Client: The target is a bacterial NUDIX hydrolase. Its site combines an exposed strand edge, whose backbone needs hydrogen-bond partners, with greasy and charged side chains. How does a 66-residue minibinder compete with water for such a mixed surface?

Target: MTESSGADRADARGSAVPQPGLSRDSGDAWVHAPDGRRYWGRFGAAGLLVHHRRLGVLLQHRAVWSHFGDTWGLPGGARHENETAIEAALREAREEAGVPAHLVQLKFTSLFDLGFWSYTTVVVEAMEEFEPVISDQESIALRWVSADAVTALALHPGFASSWPALRGRLG

Starting binder: MTEEELQEELIAEAMATAAKLAKELGITDILNLRVRVYPDNSDTPLDENEALLEHAGKPFRVEIIQ

Computed backbone of the complex, before any changes:
Amino acid sequence: MTESSGADRADARGSAVPQPGLSRDSGDAWVHAPDGRRYWGRFGAAGLLVHHRRLGVLLQHRAVWSHFGDTWGLPGGARHENETAIEAALREAREEAGVPAHLVQLKFTSLFDLGFWSYTTVVVEAMEEFEPVISDQESIALRWVSADAVTALALHPGFASSWPALRGRLG
Amino acid sequence: MTEEELQEELIAEAMATAAKLAKELGITDILNLRVRVYPDNSDTPLDENEALLEHAGKPFRVEIIQ
Repeated sequence: MTESSGADRADARGSAVPQPGLSRDSGDAWVHAPDGRRYWGRFGAAGLLVHHRRLGVLLQHRAVWSHFGDTWGLPGGARHENETAIEAALREAREEAGVPAHLVQLKFTSLFDLGFWSYTTVVVEAMEEFEPVISDQESIALRWVSADAVTALALHPGFASSWPALRGRLG
Repeated sequence: MTEEELQEELIAEAMATAAKLAKELGITDILNLRVRVYPDNSDTPLDENEALLEHAGKPFRVEIIQ
């Protein structure tokens, strides 16, 4: 699960590509749920879990002032129209943490699906070391954390729920 | 609390509830769950694939669907 909702980063998506008349729907919209509430993100959200065999997993420390602030989780955000969960996770991780898509390979995905909304964790293996780059106002740090040390951190509740099962599949 | 923050909380709570329920049911692939979350306005007993969730003072059912 993404540690920040797509609402916190609504203006960062897809806007840099200069094409005449082309505008990809960012997914930055309210979705009306059967319970009468509105939810942010029409196409769901995705986050990227990057594993490196020596460095561990790449985690993002959320700003203290944000919702679930001062917790650690995954870079991620709302999916754009016609964007796969994998594309969204890679785009968000590039934008928020500088993750180079050409240096990672897909391992597996994890889906939490509510019907009207969903969250996909995209798990990739980093084939080379790279230096993550903070480029998101919500982020105060990016760290490689060994898999065994993850639970020593204060984790975003959604990520915390998934971590034991994700850890088990990482090997 | 904003609508986005309430959404984030409900999602996190639903994930945790669903993961616990899946474990109780012996579902091994808890990383790929389809779940329905809806208000509990009924007197009907819970099915074995359902659990209760209270969010913002209101009861919901969390249902794992096939």

Consultant: It pairs a strand with that edge and lays its first helix alongside. The structures and binding effects here are all model predictions, not experimental findings. Each variant is compared with the working design, the best so far.

Client: Does L31S enhance binding to the target?

Consultant: No, it is predicted to reduce binding greatly. Binder L31, in the loop before the first strand, nestles against target S110, A165, L166 and R169, while its backbone hydrogen-bonds to S110 and L111. With serine, the binder cannot be placed reliably, probably because a small polar group cannot fill that space.

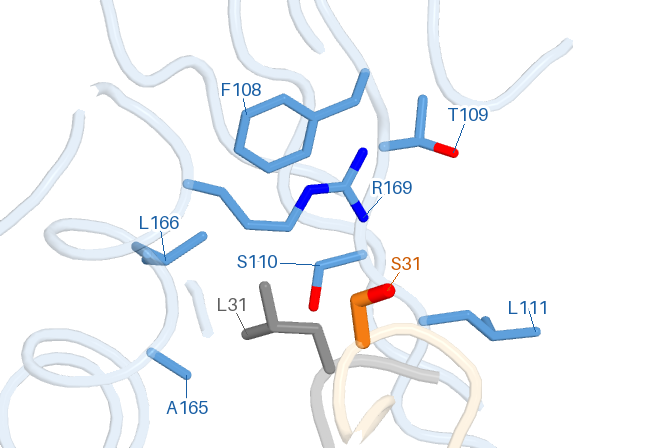
L31S is overlaid on the earlier pose, with the old side chain gray, the new one orange and target residues, including S110, A165 and L166, blue. The close-ups each come from a single predicted structure, whose polar contacts are dashed; only those that persist from model to model count as bonds in the text.

Client: Is E3Y favourable or unfavourable?

Consultant: Unfavourable, by prediction. Binder E3, early in the first helix, rests against target W30. An aromatic ring might seem a good partner for tryptophan, but the variant's placement is uncertain, and so is the cause.

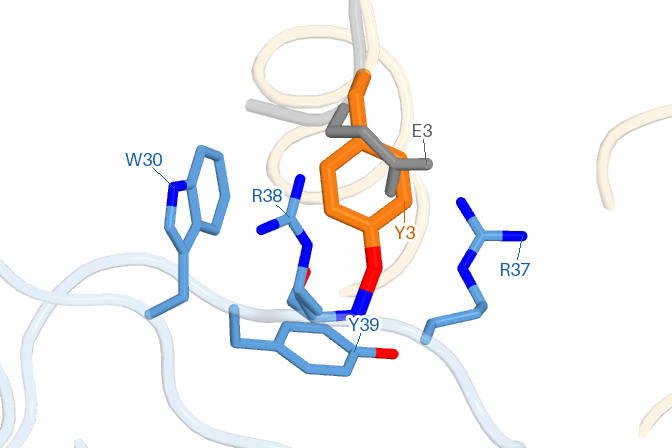
E3Y is shown near target W30, R37, R38 and Y39.

Client: What happens to binding with L31W?

Consultant: It is expected to fall sharply, and no dependable binding arrangement emerges. Tryptophan is hydrophobic, but presumably too bulky for the space leucine occupies beside target A165 and L166.

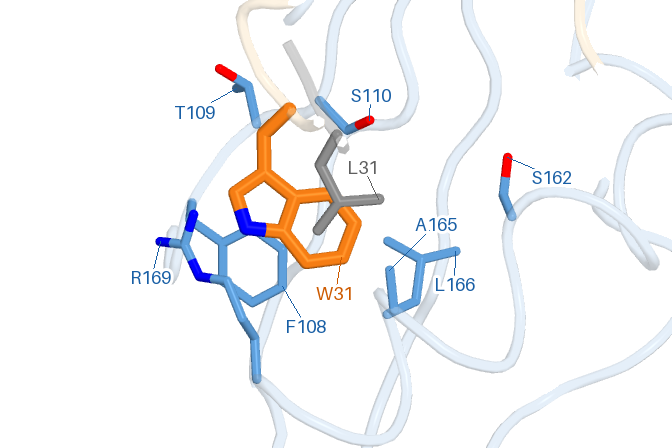
L31W is overlaid on the earlier pose near target F108, A165, L166 and R169.

Client: Does E5Y bind more tightly than the working design?

Consultant: No, less tightly in the prediction. Binder E5, in the first helix, lies against target H67 and hydrogen-bonds to it through the backbone. Tyrosine could in principle keep that bond, but the complex is too uncertain to explain the loss.

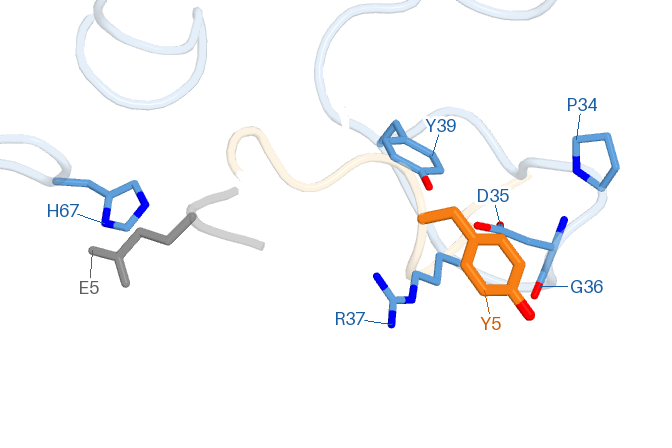
E5Y is overlaid on the earlier pose near target Y39 and H67.

Client: Does E4H enhance binding?

Consultant: No, predicted binding is about the same. Glutamate and histidine both lean on target W40 from the first helix, so this contact seems not to need a negative charge.

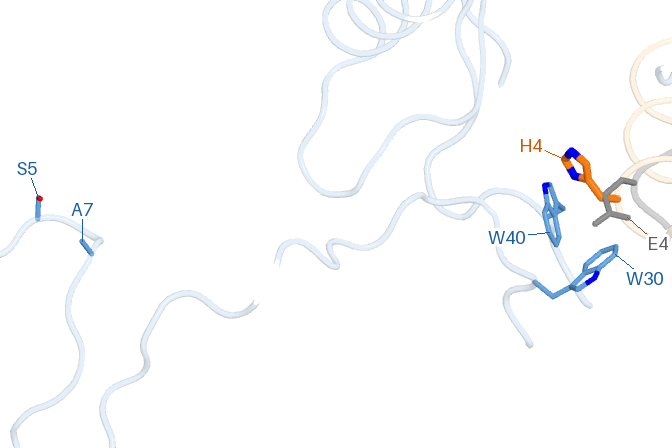
E4H is shown beside target W30 and W40.

Client: Is L31G favourable or unfavourable?

Consultant: Strongly unfavourable in the model, with no settled placement. Glycine removes the side chain that meets target A165 and L166, and may loosen the loop. Taken with serine and tryptophan, this suggests that both size and greasiness matter.

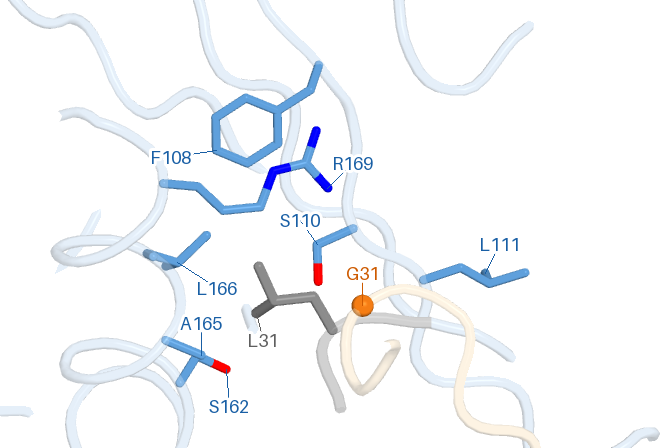
L31G is overlaid on the earlier pose near target S110, A165 and L166.

Client: What happens with L31G+P39A?

Consultant: Computed binding drops steeply, again without a reliable complex. Binder P39, in the first strand, touches target D35 in the working design. L31G alone causes a large drop, so the effect of P39A cannot be read.

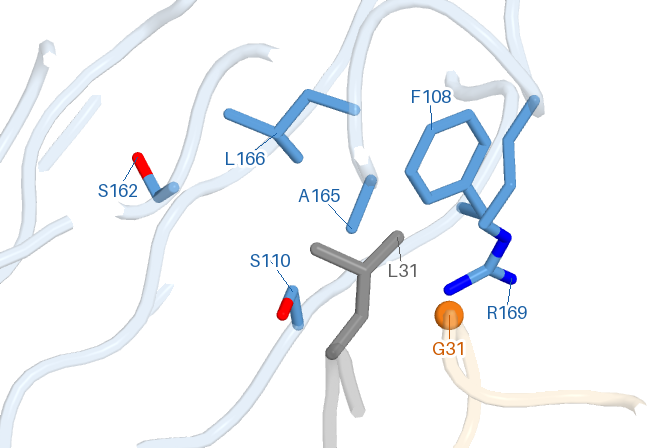
The L31G change of L31G+P39A is shown near target A165, L166 and R169.

Client: Does A12L bind more tightly?

Consultant: No, about as tightly, by prediction. In the first helix, alanine meets target P157, whereas leucine reaches target F68 and H156. Binder E8 also gains a hydrogen bond to target H67, and binder L33 a contact with target F112, yet these bring no clear benefit.

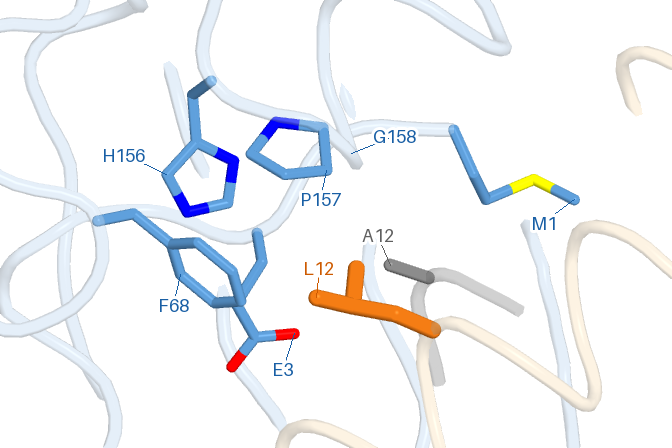
A12L is shown among target F68, H156 and P157.

Client: Does A12Q+N32L enhance binding?

Consultant: No, it greatly reduces predicted binding and leaves the placement unresolved. Glutamine puts a polar group near target P157. In the first strand, leucine lacks the amide with which binder N32 hydrogen-bonds to the backbone of target L111. Either change could be responsible.

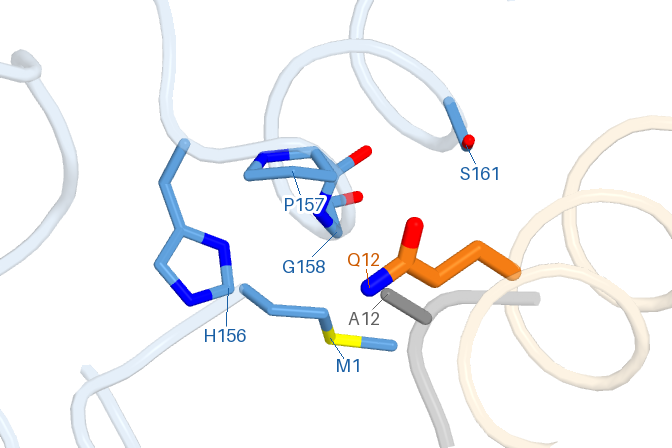
The A12Q change of A12Q+N32L is shown near target H156, P157 and G158.

Client: Is R34N favourable or unfavourable?

Consultant: It is predicted to be very unfavourable. Binder R34, on the first strand, lies along target D113 and forms a salt bridge with it. Asparagine has neither the reach nor the charge, which may be why no trustworthy complex results.

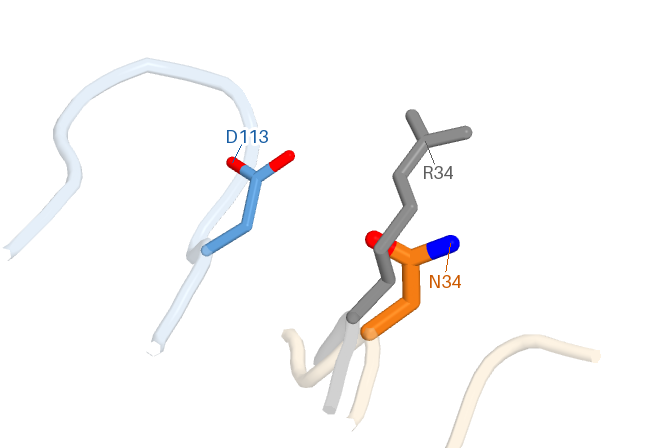
R34N is overlaid on the earlier pose beside target D113.

Client: What happens with I11P+M15G?

Consultant: Modelled binding falls a long way, and the binder's position becomes uncertain. Binder I11 ordinarily meets target M1 and W117, and binder M15 meets target M1, F112 and G158. Proline and glycine likely sacrifice that packing and destabilise the first helix, though their shares cannot be separated.

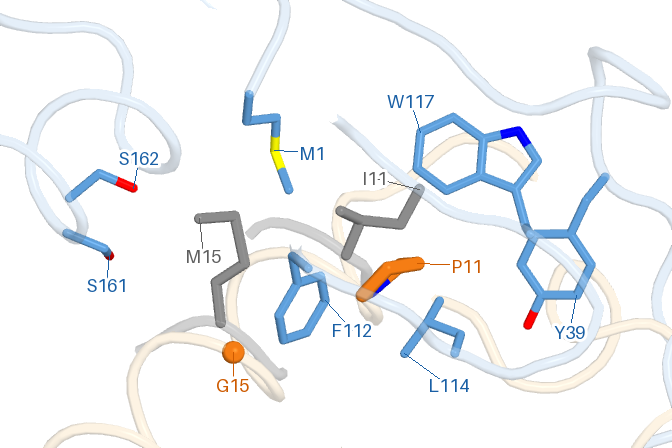
I11P+M15G is overlaid on the earlier pose near target M1, F112 and W117.

Client: Does I11L bind more tightly?

Consultant: No, it is expected to bind about as tightly. Leucine keeps the contact with target W117 and trades target M1 for F112, so a similar hydrophobe seems to serve. The starting sequence remains the working design.

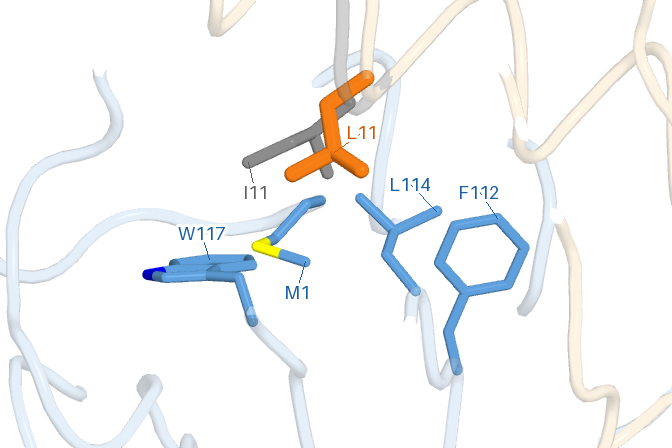
I11L is shown among target M1, F112, L114 and W117.

Client: Does L33Y enhance binding?

Consultant: No, predicted binding is much weaker, with no well-defined complex. Binder L33 pairs its backbone with target L111 and D113. Tyrosine offers the same backbone groups, so its larger ring perhaps disturbs the seating of the strand.

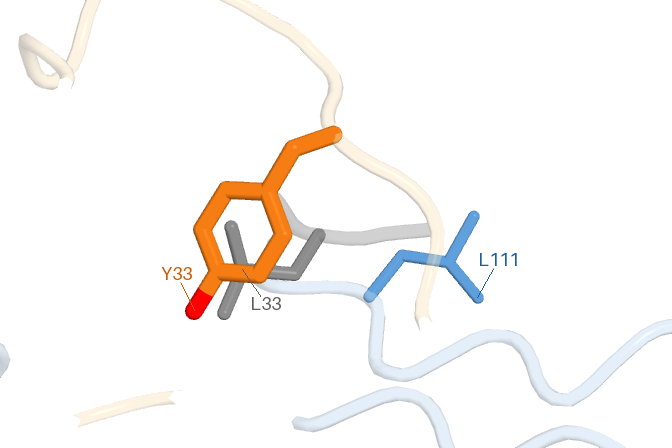
L33Y is overlaid on the earlier pose beside target L111.

Client: Is A16V favourable or unfavourable?

Consultant: Favourable, by prediction. In the first helix, alanine only grazes target S161, while valine sits against target P157. Binder E8 gains a salt bridge to target R62 and a hydrogen bond to target H156, and binder A12 meets target F68. The extra bulk may settle the helix into place. A16V enters the working design.

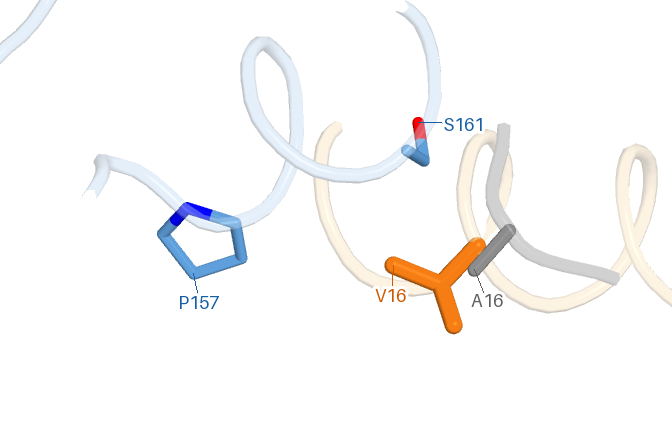
A16V is shown beside target P157 and S161.

Client: What happens with E3D+A14I?

Consultant: Predicted binding goes up. In the working design, binder E3 touches target W30 and forms a salt bridge with target R38. The shorter aspartate keeps the bridge and lies against R38, while binder Q7 picks up W30. Further along the helix, isoleucine offers target F112 more nonpolar surface than alanine does, though binder L31 loses touch with target R169. Neither change can be credited alone, and both carry forward.

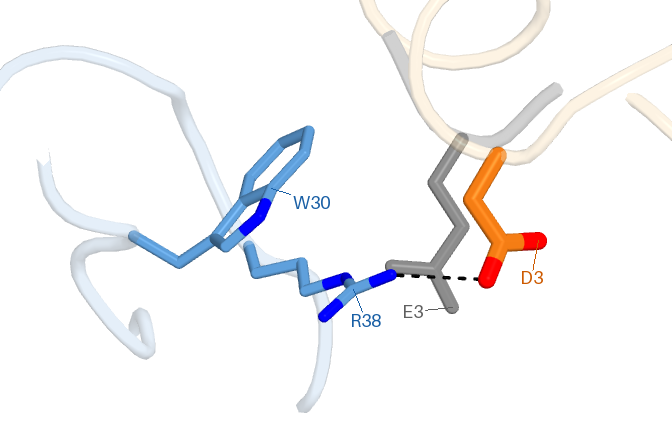
The E3D change of E3D+A14I is shown beside target W30 and R38.

Client: Does I11F+F60I bind more tightly than that design?

Consultant: No, less tightly in the model. Binder F11 keeps isoleucine's current partners, target Y39 and W117, and adds L114. In the second strand, however, I60 only brushes target R37, where F60 makes fuller contact. Binder Q7 also loses target W30, and binder L10 loses R37. Either change might be the cause, and neither is kept.

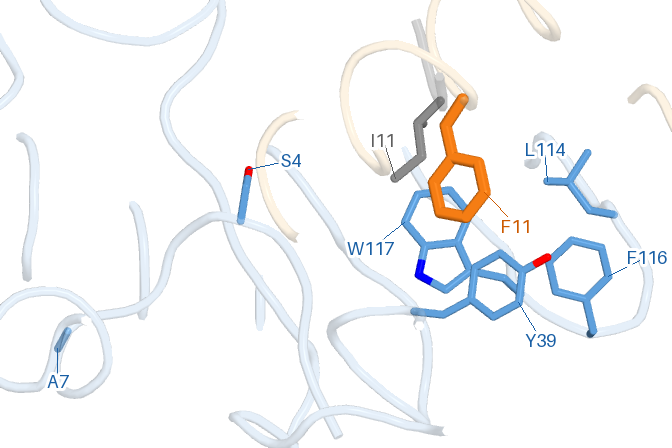
The I11F change of I11F+F60I is shown among target Y39, L114 and W117.

Client: Does I30M enhance binding?

Consultant: Yes, it is predicted to. Its own contact does not explain why, since this loop residue goes from resting on target A165 to scarcely reaching it. The benefit may be indirect: neighbouring binder L31 gains target F108 and regains R169, although binder Q7 loses target W30. I30M is kept.

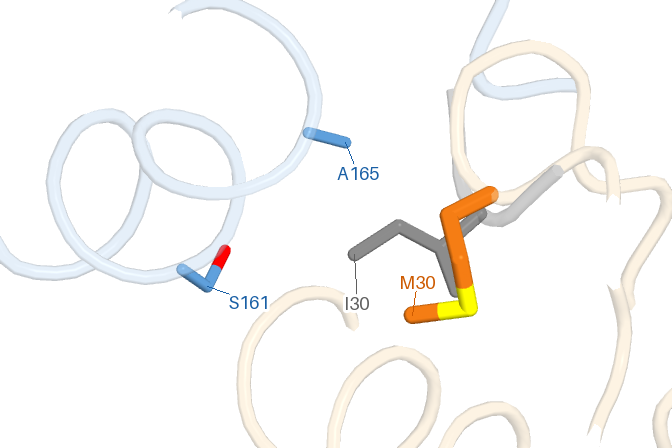
I30M is shown near target S161 and A165.

Client: Is E48S favourable or unfavourable?

Consultant: Favourable in the prediction, and it is kept. Binder E48, in a loop, has no consistent target partner, and serine only skims target F116. But binder N49 and L52, in the second helix, now close against F116, perhaps because removing a charge eases their approach to the ring. Meanwhile binder Q7 and L10 lose target Y39, and binder E8 loses its packing against target H156 but keeps the hydrogen bond.

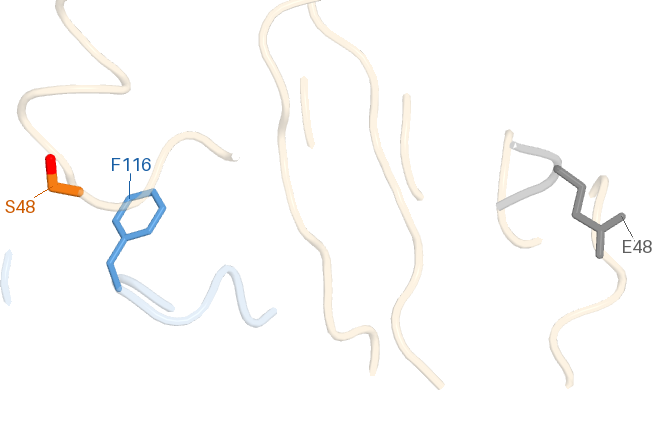
E48S is shown near target F116, with the old binder overlaid on the new pose.

Client: Which design is best overall?

Consultant: The one carrying E3D+A14I+A16V+I30M+E48S. It is predicted to bind far better than the start, with a confidently modelled interface.

Final binder: MTDEELQEELIAEIMVTAAKLAKELGITDMLNLRVRVYPDNSDTPLDSNEALLEHAGKPFRVEIIQ

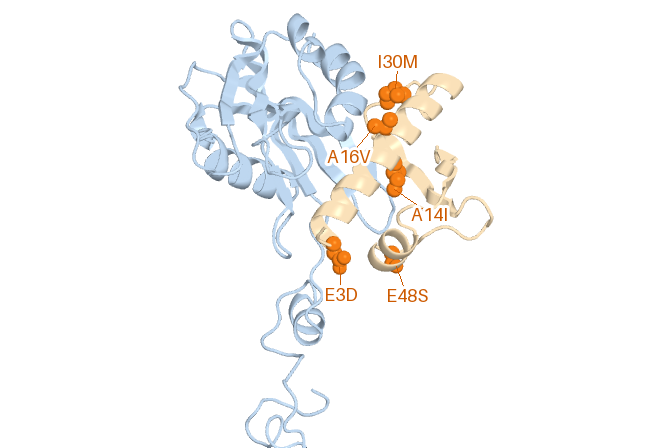
The whole final complex shows the target in pale blue and the binder in pale orange, with side chains that differ from the start as orange spheres.

Client: What does this target want from a binder?

Consultant: The predictions favour backbone pairing from binder L31, L33 and V35 to target L111 and D113, with leucine at 31 tucked beside target A165 and L166, and arginine at 34 along D113, although its salt bridge is absent from the final model.

On the first helix, they favour medium-sized hydrophobes at 11, 14, 15 and 16, covering target W117, F112 and P157, and glutamate at 8 for target R62 and H156. They also prefer methionine at 30 and a small, neutral serine at 48, with the second helix against target F116. Binder positions 4 and 12 appear to allow some variation.

They disfavour tiny, polar or oversized side chains at binder position 31, tyrosine at 3, 5 or 33, a short neutral residue at 34, and helix breakers placed together at 11 and 15.